# Reading a minibinder interface on RimI

The surface this binder covers consists of an exposed strand, the loop leading into it, and neighboring helices with hydrophobic side chains bordered by charged ones. It belongs to RimI, the ribosomal protein S18 acetylase from Flavobacteriales. The binder is a 91-residue miniprotein. All structures and outcomes here come from computation, not laboratory measurement.

Target sequence: MTKYLIPNFVKNYEMDLKIDKLDLDEISLVMPMMKDFYEIDGYPFDTETTRKNFEIFVESPNLGQCFILKNEENEVVGYMILNYLFSFEFGGMMCFLDELYIKPVAQGKKYGGKAVVFAQEFAQKQNLKMMFLEIENHNERAIHLYQKLGFKMHKRSIMTYEP

Starting binder: GWLYSQVLRNKEDLREFAEYLRALMRENGRPAGEEDINSIMTLRFEDGSPEPVTLEELERILADDEYELDVIVIDDDDGDVRARVFLNRRR

Folding the sequences together gives this model.
Amino acid sequence: MTKYLIPNFVKNYEMDLKIDKLDLDEISLVMPMMKDFYEIDGYPFDTETTRKNFEIFVESPNLGQCFILKNEENEVVGYMILNYLFSFEFGGMMCFLDELYIKPVAQGKKYGGKAVVFAQEFAQKQNLKMMFLEIENHNERAIHLYQKLGFKMHKRSIMTYEP
Amino acid sequence: GWLYSQVLRNKEDLREFAEYLRALMRENGRPAGEEDINSIMTLRFEDGSPEPVTLEELERILADDEYELDVIVIDDDDGDVRARVFLNRRR
């Protein structure tokens, strides 16, 4: 037992966060949060379609990884999704930090920043060659956080086409 | 994996942090000597690349009271422990 060798956890320590890969049976815990997240920007959310896509995603490790975030009381506080993309230009598999959501009641505890650091370490362990994310230009707080964590503004734009 | 964060402002904070890392490494069945602790830390300043860093180097940085260190420790489920150290100017 190492309790006497561990420093006092109350001194200047932030609350602990646990981040794990989402299991198939945990999809129902994330779906309400994803719905809330999409409503923030007014994006459509179809529950039946999303559940089917989630089941495919969780069972398909080549597509990416969803993580569930819990506090020290084992309460769900958010989720994060990395999507994978193979890129000859970047020399292998890369990822997009596609979604990162922290419940409003859990905000203000630096969970978002911790989640991003976890994603960066996960990408390094998985030998992912690049991590992209999209950020609205007016979101100065998030831009500063990501730059502090080593992200750089991309010099090219992304264009879309709906088939 | 479990994550926590701390701000280190001085030599005493760094000493306590090093003791915490040693205890955490031992709980995970890992060697916890000075070289082992140094091997799990990287330092980043602003948007620069992370570089390996030692406790001795961190101590030298904290000797200047203009700086502080934000640290995030990741205790992975497979027993891997890593520490990301971010160098910041105090306001």

Each round makes one replacement in the binder and compares the result with the baseline, the best design so far.

## Round 1: S5F

What does S5F do in the binder's first strand?

It gives a far poorer predicted binder and is dropped. The backbone of S5 hydrogen-bonds to that of target E14, whereas the variant cannot be placed reliably on the target. A bulky ring may not fit beside the paired strands.

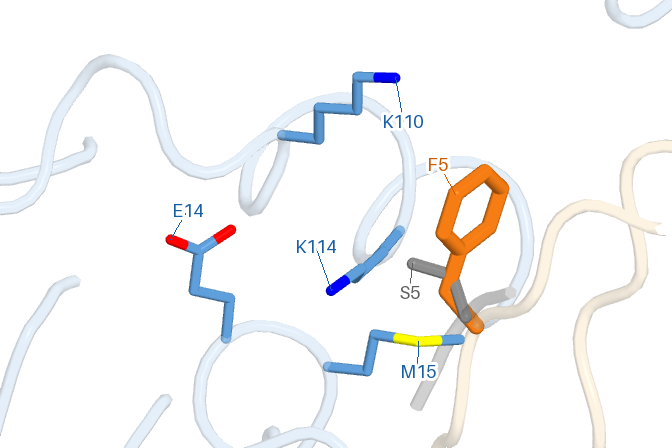
S5F, with the old side chain in gray, the new one in orange, and target E14, M15, K110 and K114 in blue. Dashes in these pictures mark polar contacts in a single prediction; only those that persist from model to model count as bonds in the text.

## Round 2: W2R

How does W2R, in the same strand, fare?

The calculation favors it, and it becomes the baseline. Tryptophan lies against target D16, L17, K18 and E72, while arginine rests on M15. Binder Y4 also gains contact with target E14, and binder R82 with target K125. A flexible, charged side chain may suit this largely polar patch better than a broad ring.

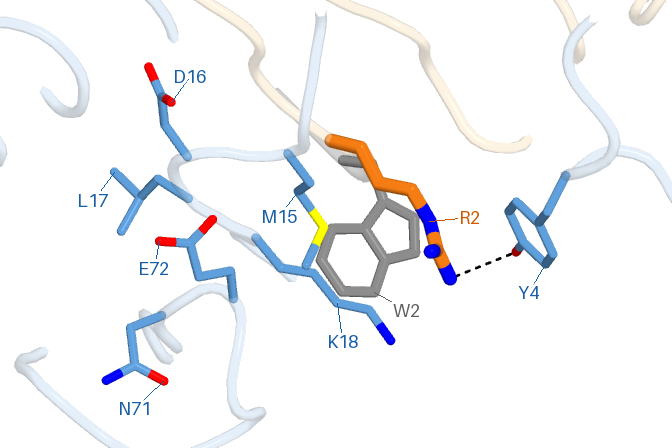
W2R beside target M15, D16, L17, K18 and E72.

## Round 3: S5H

What follows from S5H in the first strand?

The variant is expected to be a much weaker binder, so serine stays. In this baseline, S5 hydrogen-bonds to target D16 and K114; with histidine, no dependable binding arrangement emerges. Since polar and nonpolar rings both fare badly, size is the likely problem.

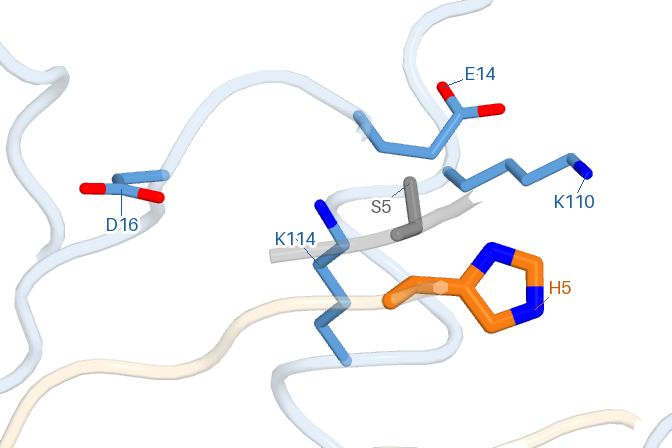
S5H near target E14, D16, K110 and K114.

## Round 4: R84H

Does R84H, in the fourth strand, change the prediction?

It outperforms the baseline in silico and is carried forward. Arginine touches target V117 and forms a salt bridge with E121; histidine keeps the V117 contact and hydrogen-bonds to E121. Binder R44 gains a hydrogen bond to target Q120, although target E121 loses its salt bridge with binder R82 and now lies near the binder's acidic D76 and D80. The compact histidine may fit this helix well enough to offset those costs.

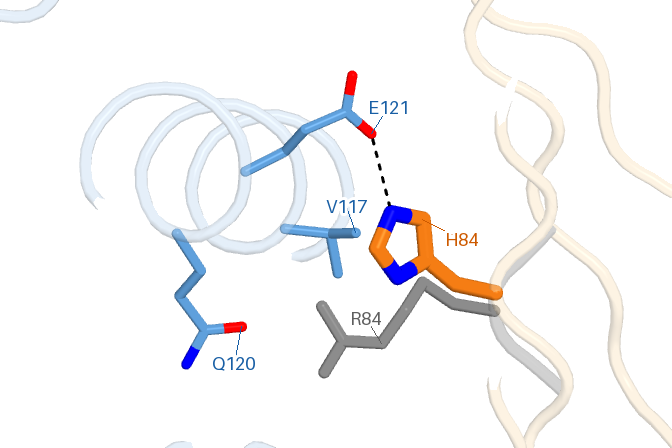
R84H with target V117, Q120 and E121.

## Round 5: G48F

What happens with G48F, in a binder loop?

Predicted binding is about the same, and the baseline stands. Glycine only grazes target Q147 through G150, and phenylalanine finds no lasting partner. A hydrophobic ring presumably adds little without a surface to cover.

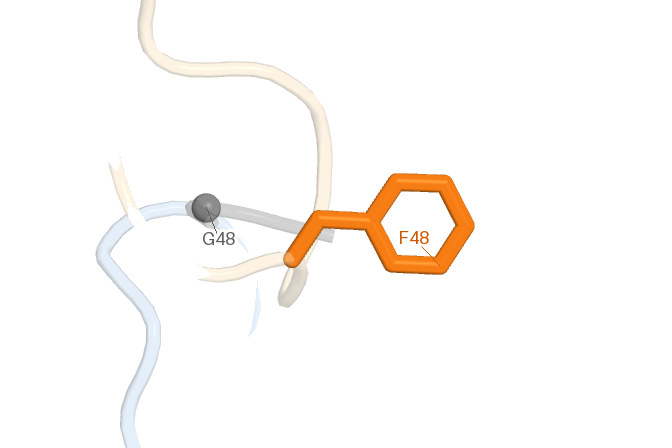
G48F, with the old binder laid onto the new pose and no target residue close enough to draw.

## Round 6: I74F

How does the third strand take I74F?

The replacement is expected to hurt and is not kept. Isoleucine sits against target V117, F118 and E121; phenylalanine loses V117. Contacts also shift along the binder's first strand, where S5 gains a backbone hydrogen bond to target E14, but G1 and L3 lose bonds to target D20 and D16, respectively. The larger ring may alter how the binder seats.

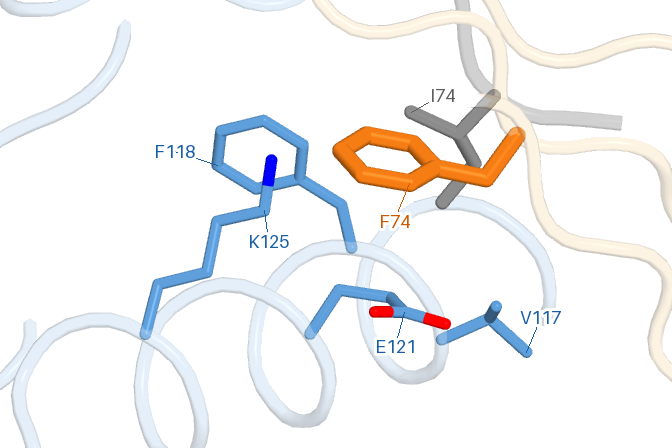
I74F beside target V117, F118, E121 and K125.

## Round 7: G1V

What is the effect of G1V at the binder's N-terminus?

The calculation disfavors it, so glycine remains. Valine preserves the backbone's hydrogen bonds to target I19 and D20 and adds contact with F118. Binder R2 trades target M15 for a salt bridge with D16, while binder L3 loses its backbone bond to D16 and its packing against target L17. Disturbing the strand may cost more than the new contacts return.

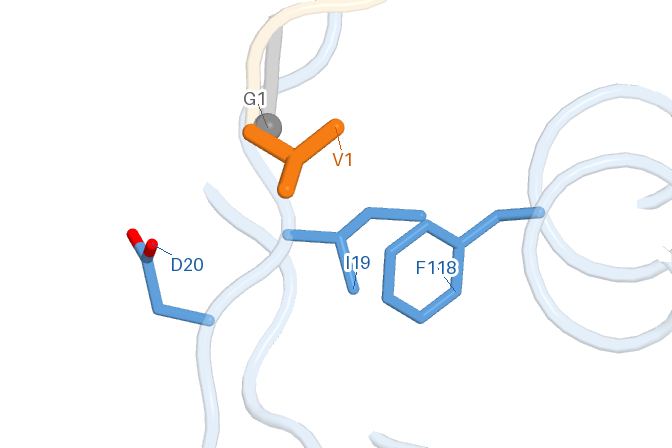
G1V with target I19, D20 and F118.

## Round 8: L3Y

Where does L3Y, in the first strand, leave the design?

It underperforms severely in silico and is discarded. Leucine pairs its backbone with target D16 and L17 and nestles among L17, I19, K114 and F118. The tyrosine variant has no trustworthy modelled position. This mostly hydrophobic pocket probably needs a close match in shape, which a large, hydroxyl-tipped ring would not provide.

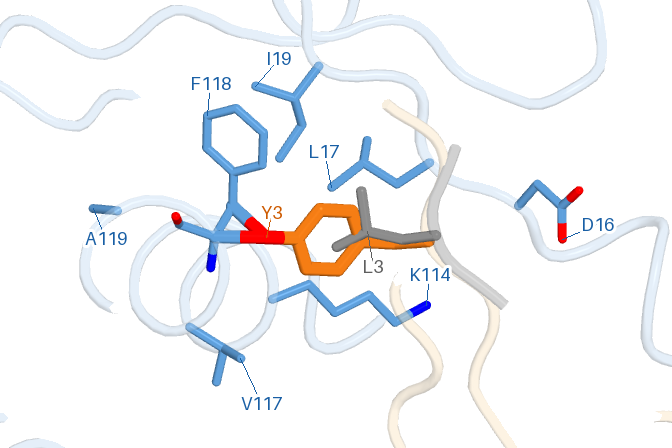
L3Y among target L17, I19, K114, V117 and F118.

## Round 9: E19L

Does E19L, in the first helix, matter?

It makes little difference to the calculation and is not adopted. Glutamate just brushes target F9, whereas leucine packs against it. Binder E16 and Y20 also reach F9, but Y20 leaves target V10. The gains and the loss may roughly cancel.

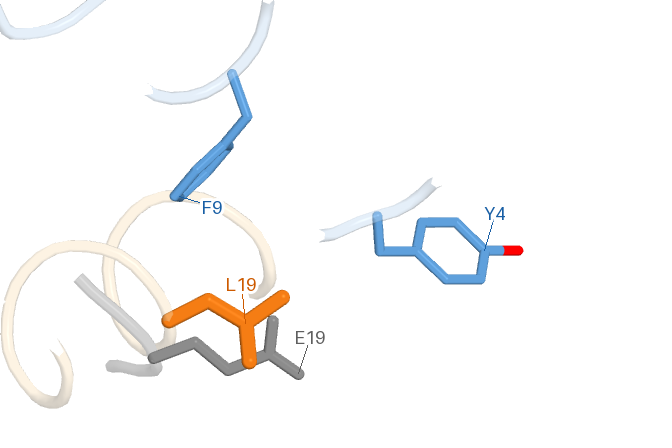
E19L near target Y4 and F9.

## Round 10: F45R

What comes of the loop replacement F45R?

The result is a better predicted binder and the new baseline. Phenylalanine skims target K148, and arginine makes no persistent target contact, so direct contacts do not explain the gain. Elsewhere, binder R82 recovers its salt bridge with target E121, binder D76 no longer crowds that glutamate, and binder Y20 shifts from target V10 to F9.

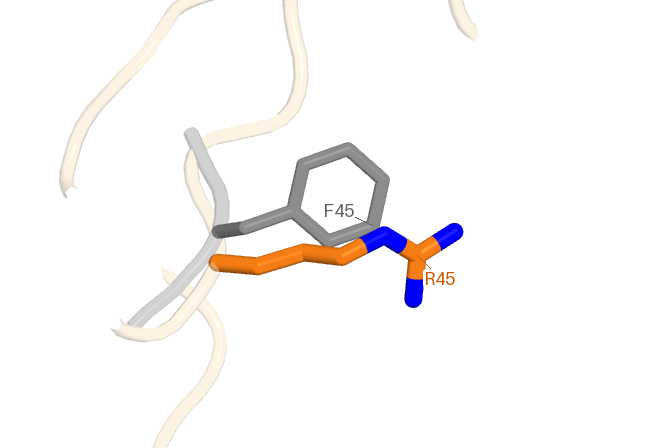
F45R, with no target residue near enough to be shown.

## Round 11: D47T

How does D47T, in the same loop, compare?

It is strongly disfavored by the calculation, and aspartate is retained. D47 has only glancing contact with target Q147 and G150, yet the variant yields no reliable complex. The contacts do not account for this; aspartate might help shape the loop, as it often does in turns.

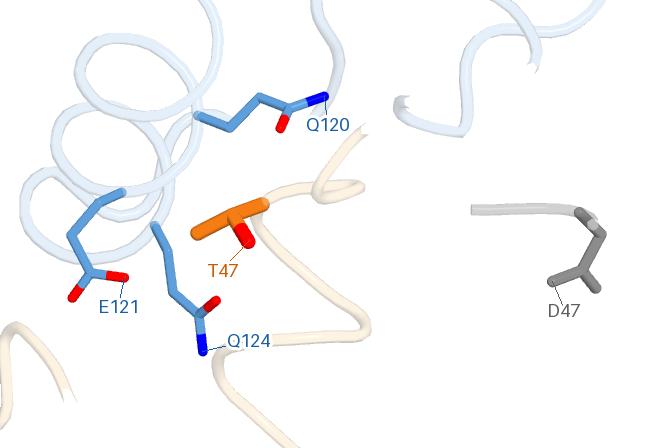
D47T, with the variant laid onto the earlier design's pose and target Q120, E121 and Q124 drawn.

## Round 12: D76M

What does D76M bring to the third strand?

Expected binding is essentially unchanged, so the baseline holds. Aspartate's salt bridge with target K125 gives way to methionine packing against F118 and K125, while binder Y20 loses target F9. Nonpolar contact seems to substitute for the charge pair without improving on it.

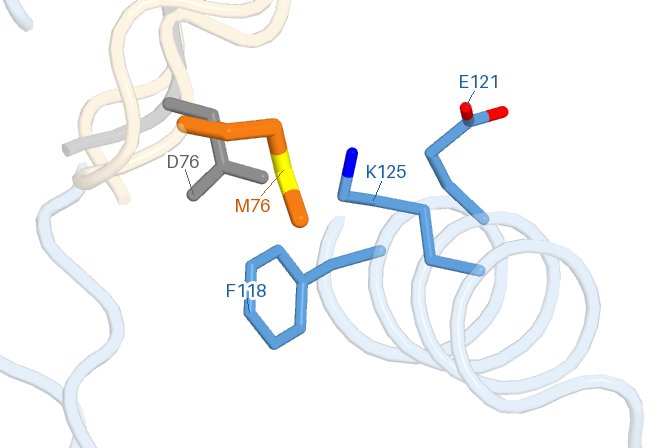
D76M beside target F118, E121 and K125.

## Round 13: L3V

How does the design respond to L3V in the first strand?

It is expected to be a weaker binder, and leucine stays. Valine keeps this baseline's backbone bond to target L17 and still touches I19, K114 and F118. Binder I72, however, loses target K114, while binder Y20 gains target V10. The shorter side chain probably fills the pocket less completely, despite reaching the same partners.

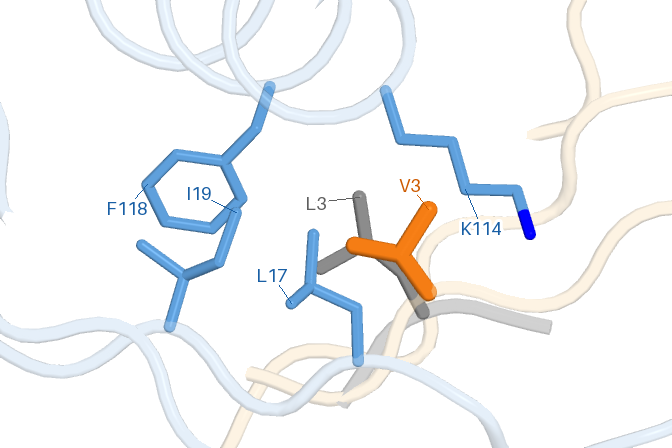
L3V with target L17, I19, K114 and F118.

## Round 14: Y20F

What does Y20F, which removes a hydroxyl from the first helix, do?

This replacement is expected to help and joins the baseline. Tyrosine contacts target F9 and Y13; phenylalanine contacts V10 and Y13. Farther away, binder R82 exchanges its salt bridge with target E121 for a hydrogen bond to Q124, and binder D80 settles against target K125. A less polar ring may better suit the hydrophobic side chains of the target's loop.

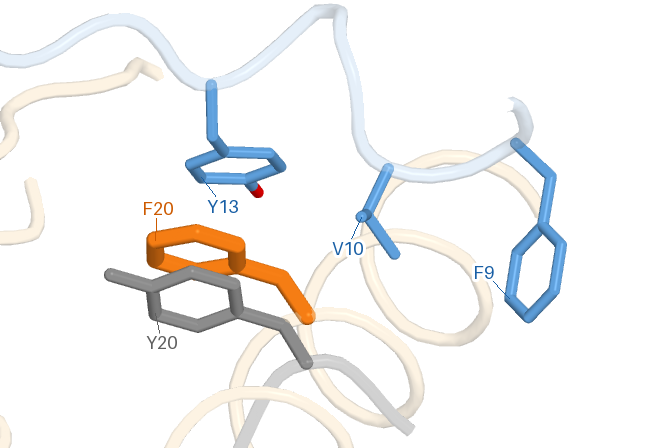
Y20F against target F9, V10 and Y13.

## Round 15: L3S

What is the outcome of L3S in the first strand?

A far poorer predicted binder results, leaving the baseline as it is. Serine retains the backbone pairing with target D16 and L17 and adds hydrogen bonds to both, but gives up leucine's packing against L17, I19, K114 and F118. Together with tyrosine and valine, this suggests that the pocket needs a leucine-sized hydrophobic group, for which extra hydrogen bonds are no substitute.

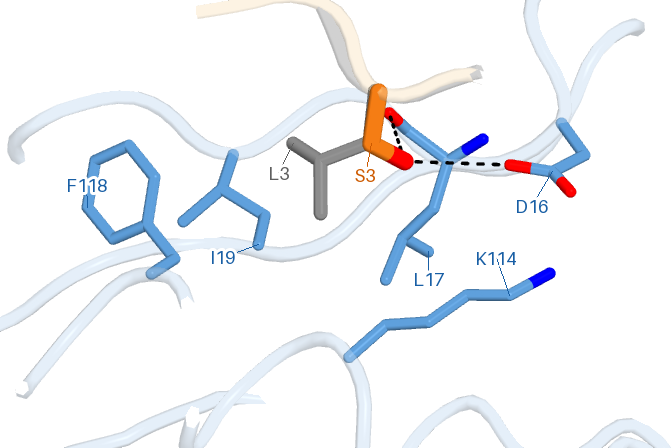
L3S among target D16, L17, I19, K114 and F118.

## What the predictions favor

The best design of the series carries W2R/Y20F/F45R/R84H. It is a far better predicted binder than the start, and its interface is modelled with confidence.

Final sequence: GRLYSQVLRNKEDLREFAEFLRALMRENGRPAGEEDINSIMTLRREDGSPEPVTLEELERILADDEYELDVIVIDDDDGDVRAHVFLNRRR

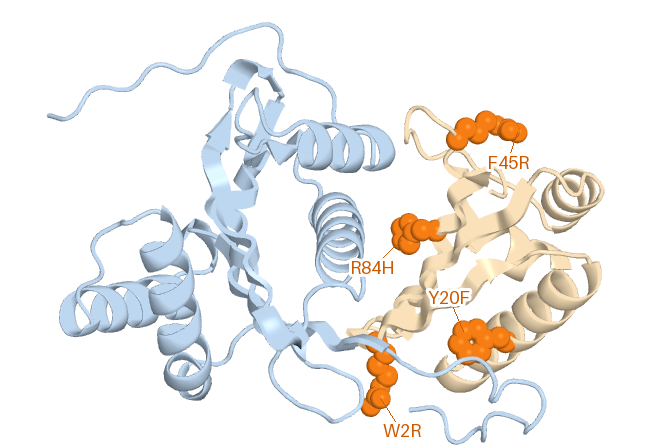
The whole final complex, with the target in pale blue, the binder in pale orange and side chains that differ from the start as orange spheres.

Along the target's exposed strand, the predictions favor backbone pairing anchored by leucine at binder position 3, which fits among target L17, I19, K114 and F118. Around it, they prefer glycine to valine at position 1, arginine to tryptophan at 2, and a small, hydrogen-bonding serine at 5.

Against the target's helices, binder I72, I74 and F86 supply hydrophobic contact around target V117, and histidine is preferred at 84, where it hydrogen-bonds to target E121. Binder position 76 accepts either aspartate or methionine beside target K125. Over the target's loop, phenylalanine is favored at binder position 20.

The calculations argue against rings at binder positions 5 and 74, and against a larger, shorter or polar side chain at 3. Added hydrophobicity at 19 or 48 brings no clear benefit. In the binder's loop, they favor arginine at 45 and aspartate at 47, even though neither makes substantial contact with the target.